# Side-chain recognition between a minibinder and CB1 cannabinoid receptor-interacting protein 1

Target, from unclassified Flavobacteriaceae (possibly one domain of the protein): MMKAKLHTVDGIDYLTFKVNEEVGITQLPVITKGTRQGTNAWNWNGSLDKPTLKPSIRTRYYNGKEMTEIHYWLNDGVCQCLSDCKDGNAGKNIELIEMT

Starting minibinder, 77 residues: NLVEMTVPVPDKRQLTDEQIKETRAKLRERLGPDYEVVGVEAVTLGDDDVVMVRFRTSLVRGAKERVARVLREILAQ

Backbone model:
Amino acid sequence: MMKAKLHTVDGIDYLTFKVNEEVGITQLPVITKGTRQGTNAWNWNGSLDKPTLKPSIRTRYYNGKEMTEIHYWLNDGVCQCLSDCKDGNAGKNIELIEMT
Amino acid sequence: NLVEMTVPVPDKRQLTDEQIKETRAKLRERLGPDYEVVGVEAVTLGDDDVVMVRFRTSLVRGAKERVARVLREILAQ
């Protein structure tokens, strides 16, 4: 049951996961042994099933009406949404949708 | 179908909401009608952003590379 996928472009590893239908797909550079040194990237626990990223993730996106924002810790495949979210998710936990 | 592409913002900066909208518009203009830019989003890491673009195109070869190149050029300006 995979919550994320990993792929490489030009020596940079990217982790792709789906938060929910509104936020959608998120694709971020992550640090692995294959990640080119000096790349600004998230620290990753190496798990596709229960991904953990550090530091927190702040995404600004268009929700169909306005620019809005989600801010969360990704811990073991769960988005723990911080109190400063602007999109109505403050304080919520959102489990990542399975990637196929 | 839908393709996701992510590039870092050069010079270690964060984009404003208006810069995100402007980037989307410039990307649409530069890529032309063979590309449908569905969305442009900023994800913040510390003091810096990465930009994720979602797009569709019927073109097979070199599409990701062209979008990435054009996006990097826009972000460098």

The site lay mainly on the target's β-strands. The binder's second strand paired with the backbone of target R58 and R60, and its side chains reached target L28, W42 and Y61. The first and third strands met target Y14 and I25 to P29, while the first helix lay against target R60 and M67.

All structures were modelled, and every effect comes from comparing computed interfaces, not from measurement. Each variant was made from, and judged against, the best design so far, called the template.

## 1. E4R

Binder E4, in the first strand, rested against target I25. Reversing its charge was predicted to be neutral, and the template was kept. Arginine made the same contact, which probably relied on the aliphatic stem common to both residues.

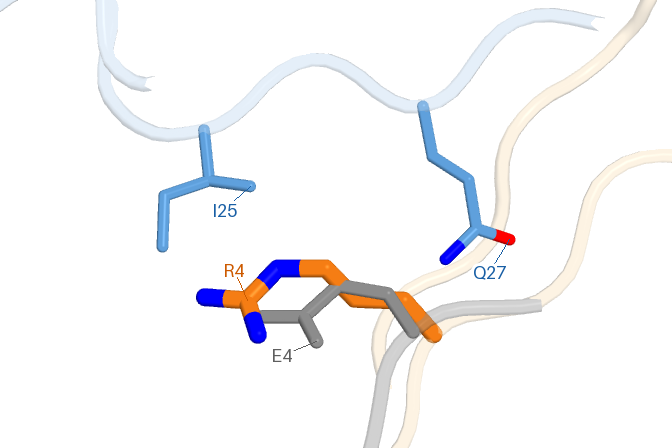
E4R near target I25 and Q27, with the old side chain gray, the new one orange and target residues blue. Here and below, any dashes link polar atoms that lie close in one sampled model; a bond that most other predictions lack is treated as absent in the text.

## 2. T6S

In the same strand, binder T6 packed against target Y14 and hydrogen-bonded to both Y14 and Q27. Serine was predicted to weaken binding and was not retained. It still met both residues, and binder E4 gained a backbone hydrogen bond to target Q27, but the bond between the two side chains disappeared. Threonine's methyl group may have helped orient the hydroxyl and favor strand geometry.

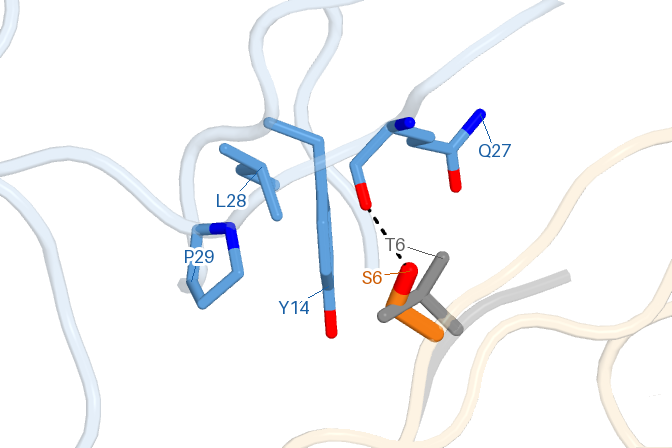
T6S with target Y14, Q27, L28 and P29.

## 3. Q14M

The loop residue Q14 of the binder formed a hydrogen bond with target R58. Methionine was predicted to destabilize the complex severely and was discarded. No reliable binding mode emerged. A thioether is a poor substitute for an amide as arginine's partner, though that alone may not explain so large an effect.

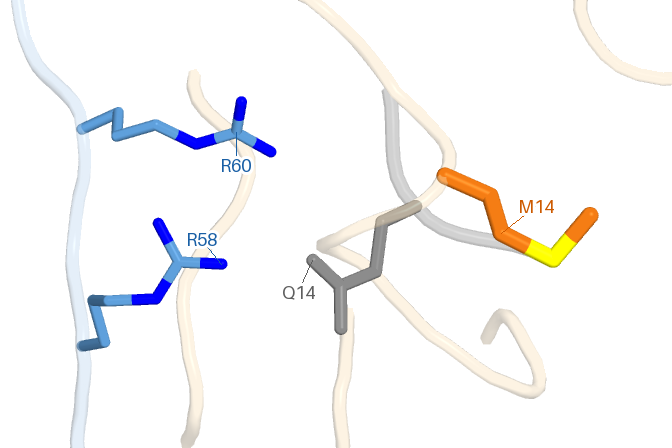
Q14M laid onto the earlier design's pose, beside target R58 and R60.

## 4. L15E

Next along the loop, binder L15 made a backbone hydrogen bond to target R60. The change to glutamate was predicted to be strongly deleterious, so leucine stayed. The model could not place this variant with confidence. Since glutamate has the same backbone groups, leucine's side chain may have served to hold the loop in shape.

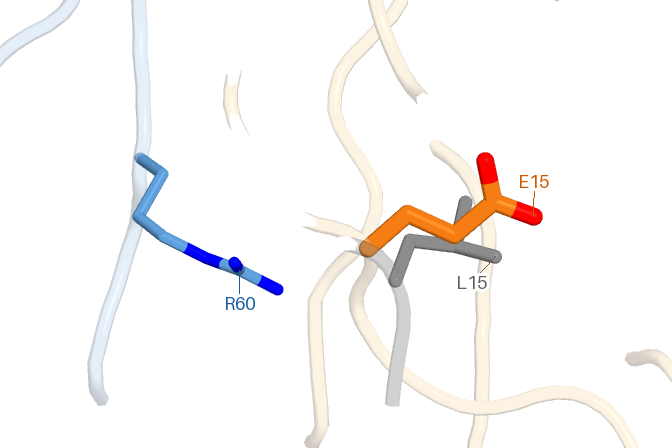
L15E superposed on the earlier design's pose, with target R60.

## 5. L45Y

Binder L45, in the second strand, lay against target N40, A41, W42 and P55. Tyrosine was predicted to destabilize the complex and was dropped. It touched the same residues, so the contacts offer no clear explanation; its larger, rigid ring may have fitted less comfortably.

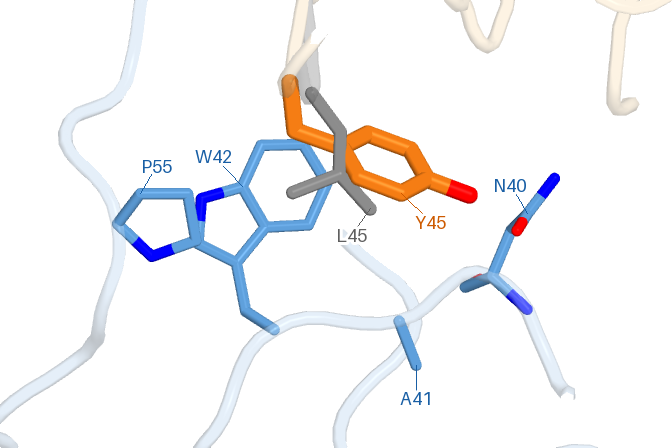
L45Y among target N40, A41, W42 and P55.

## 6. L45A

The same leucine, with its contacts to target N40, A41, W42 and P55, was next shortened to alanine. The predicted effect was neutral, leaving the template unchanged. Alanine reached only W42 and P55, but binder P8, V9 and D49 picked up contacts with target N40, perhaps in compensation. This position seemed to tolerate lost bulk better than added bulk.

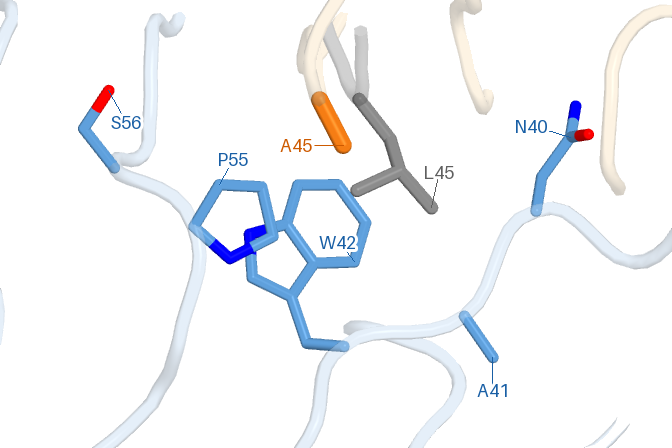
L45A with target N40, A41, W42, P55 and S56.

## 7. A42M

Binder A42 paired its backbone with that of target R60. With methionine here, binding was predicted to weaken greatly, and the change was rejected. The variant had no dependable pose. A long side chain may have crowded its surroundings and disturbed the strand pairing.

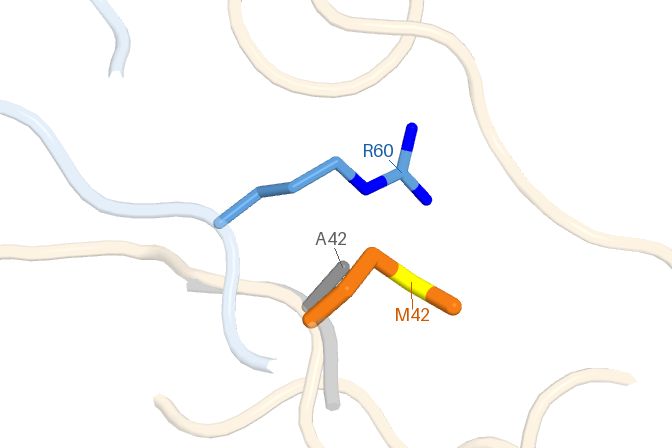
A42M laid onto the earlier design's pose, next to target R60.

## 8. V43M

Binder V43, also in the second strand, nestled against target L28, W42 and T59. Methionine was predicted to be highly deleterious, and valine remained. The docking became uncertain. Compact, β-branched valine favors strands and probably matched this patch in a way that a longer, flexible chain could not.

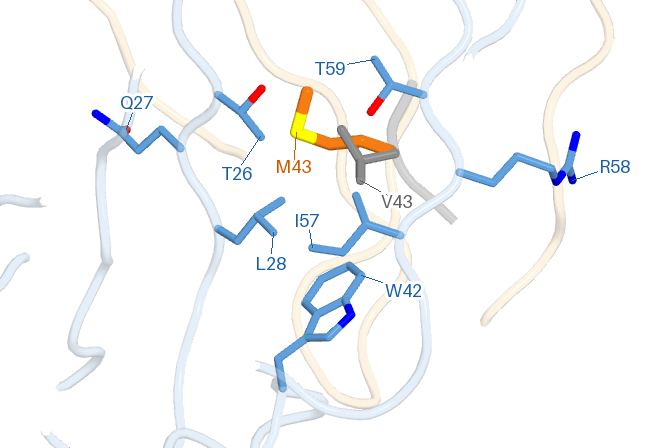
V43M on the earlier design's pose, with target residues including L28, W42 and T59.

## 9. L15F

Binder L15, whose backbone bonded to target R60, was now replaced by phenylalanine. A large destabilization was predicted, and the variant was set aside. As with glutamate, no convincing complex formed in the model. Hydrophobicity alone was apparently insufficient, suggesting that the loop needed leucine's particular shape.

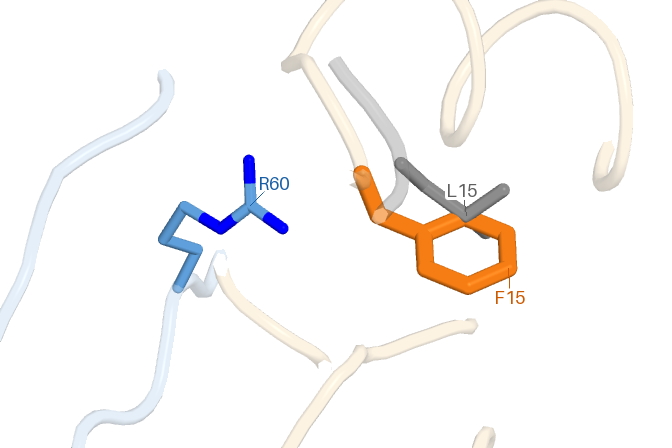
L15F overlaid on the earlier design's pose, with target R60.

## 10. D49Y

In the third strand, binder D49 formed a salt bridge with target R60. Tyrosine was predicted to weaken binding sharply and was not adopted. The binder's placement was unresolved. Loss of the charge pair is a plausible cause, although the added bulk could also have contributed.

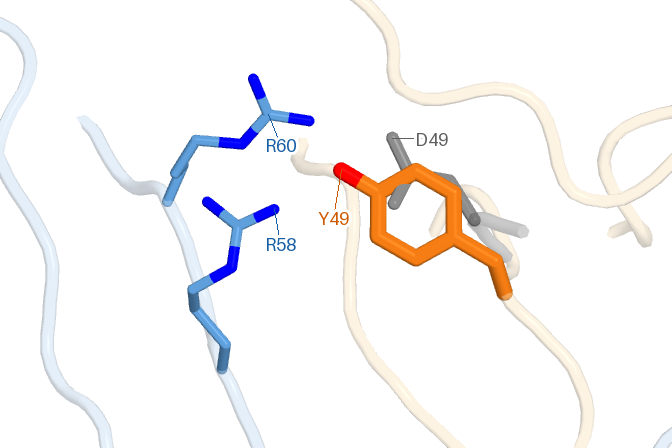
D49Y laid onto the earlier design's pose, near target R58 and R60.

## 11. P10L

Binder P10, in the first strand, had no consistent contact with the target. Leucine was predicted to be beneficial, and this variant became the template.

The new side chain only grazed target I12, Y14 and P29, but neighboring contacts shifted. Binder P8 now packed against target Y14 and Q27, while binder T6 left Y14 for I25, which binder E4 no longer touched. Removing proline's backbone constraint may have let the strand settle better, with leucine adding a little nonpolar contact.

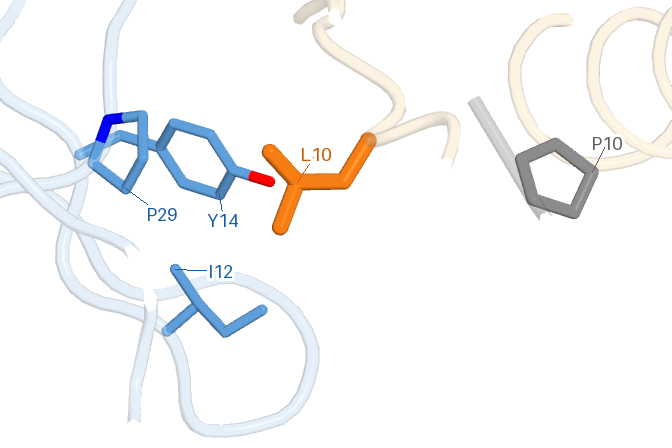
P10L with target I12, Y14 and P29, the old binder laid onto the new pose.

## 12. P8A

In the new template, binder P8 sat against target Y14 and Q27. Alanine was predicted to leave binding essentially unchanged and was not carried forward. It kept both contacts and added a backbone hydrogen bond to Q27, which may have offset the loss of the ring.

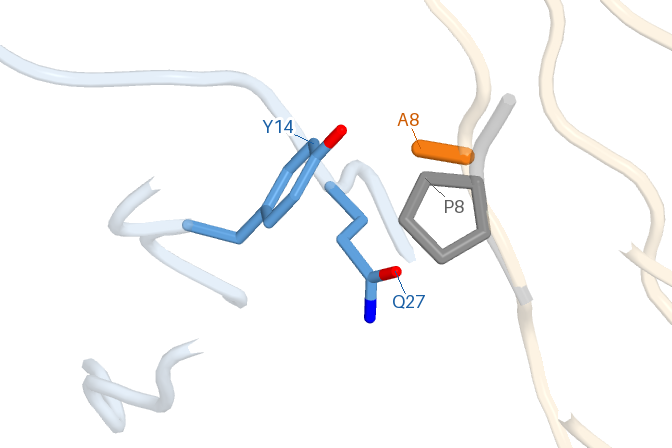
P8A beside target Y14 and Q27.

## 13. K21L

Binder K21, on the first helix, leaned on target M67. Leucine was predicted to stabilize the complex greatly and joined P10L in the template. It contacted target Y62 as well as M67, although the backbone pairing of binder T44 with target R58 was lost. These aromatic and sulfur-containing side chains probably suited a branched hydrocarbon better than a charged, flexible lysine.

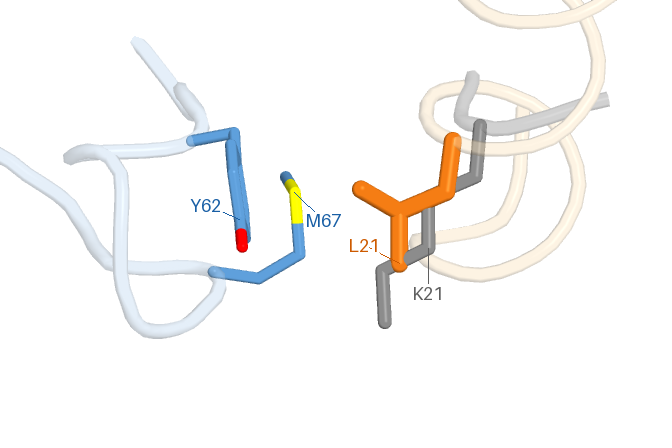
K21L with target Y62 and M67.

## 14. K12Q

The binder's loop residue K12 had no lasting target contact. Glutamine was predicted to be neutral, and the template stood. It likewise stayed clear of the target, as expected for an exposed position. Elsewhere, binder R54 lost a hydrogen bond to the backbone of target E21, at no evident cost.

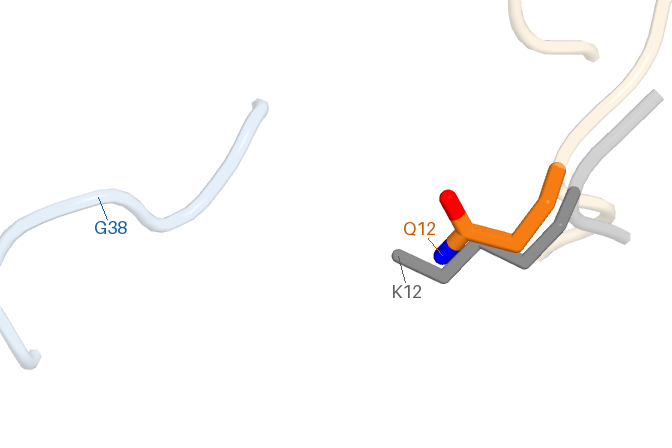
K12Q with target G38.

## 15. L10E

By this stage, binder L10 packed against target I12 and P29. For glutamate the prediction was weaker binding, so leucine was retained. Glutamate merely brushed target I12, Y14, P29 and N40. Binder T44 regained its pairing with target R58, while binder R54 lost its bond to target E21. A carboxylate probably suited this largely nonpolar patch poorly, implying that leucine offered more than the absence of proline.

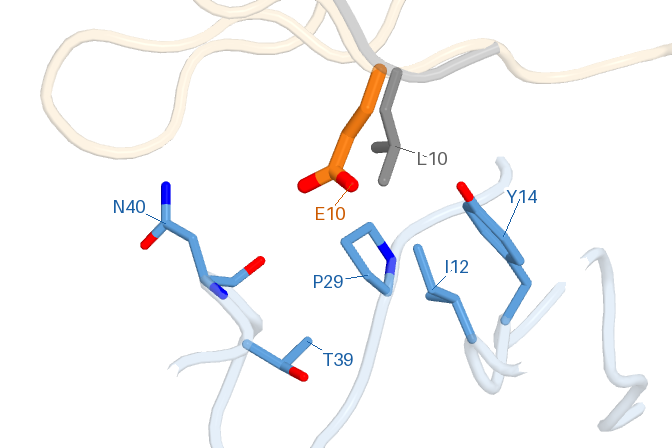
L10E with target I12, Y14, P29, T39 and N40.

## 16. E41Y

Binder E41, in the second strand, lay against target T59 and Y61. Tyrosine was predicted to strengthen binding substantially and was incorporated. It kept both contacts and extended to target V23. Binder T44 again paired with target R58, binder V50 met target W42, and binder R54 bonded to the backbone of target E22. The ring probably covered this nonpolar surface better than glutamate and may have steadied the adjoining strands.

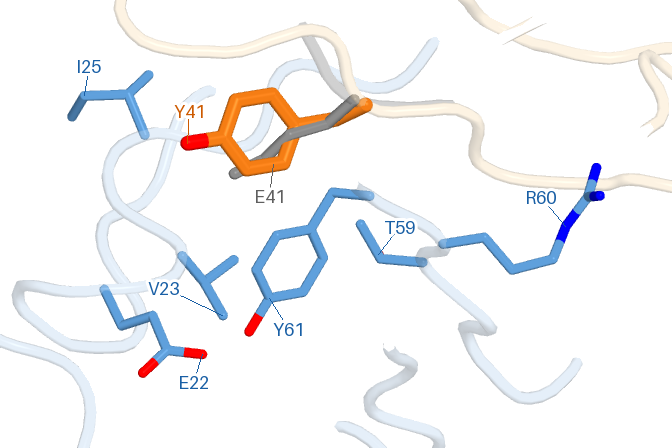
E41Y with target residues including V23, T59 and Y61.

## The final design

The best design carried P10L/K21L/E41Y. Its modelled interface was confident, and it was predicted to bind far more strongly than the starting design.

Final sequence: NLVEMTVPVLDKRQLTDEQILETRAKLRERLGPDYEVVGVYAVTLGDDDVVMVRFRTSLVRGAKERVARVLREILAQ

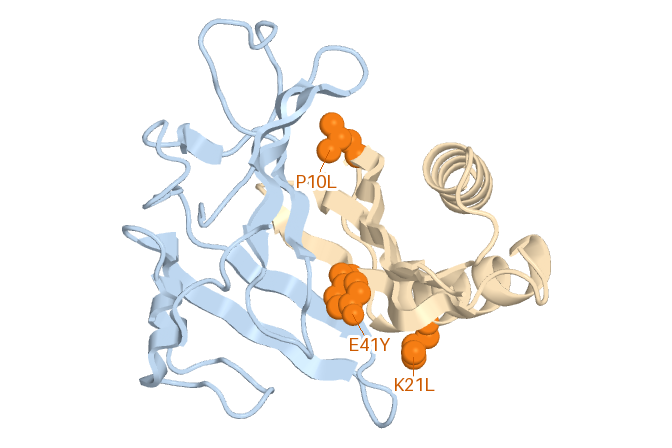
The final complex, with the target pale blue, the binder pale orange and the side chains that differ from the start as orange spheres.

## What the target wants from a binder

The predictions favored a core in which binder A42 and T44 paired with the backbone of target R60 and R58, with a small side chain at 42 and compact valine at 43 against target L28, W42 and T59. Around the two arginines, they favored keeping glutamine at binder position 14, leucine at 15 and aspartate at 49. Binder D17 also formed a salt bridge with target R60 but was never varied.

The predicted gains came from hydrophobic or aromatic residues around this core: binder L10 against target Y14 and P29, binder L21 against target Y62 and M67, and binder Y41 against target V23, T59 and Y61. Threonine was preferred to serine at binder position 6 in the starting design, while positions 4, 8 and 12 tolerated the changes tried and 45 accepted alanine. The predictions argued against added bulk at 42, 43 and 45, the charged residues tried at 10, 15, 21 and 41, and removing the polar partners of target R58 and R60.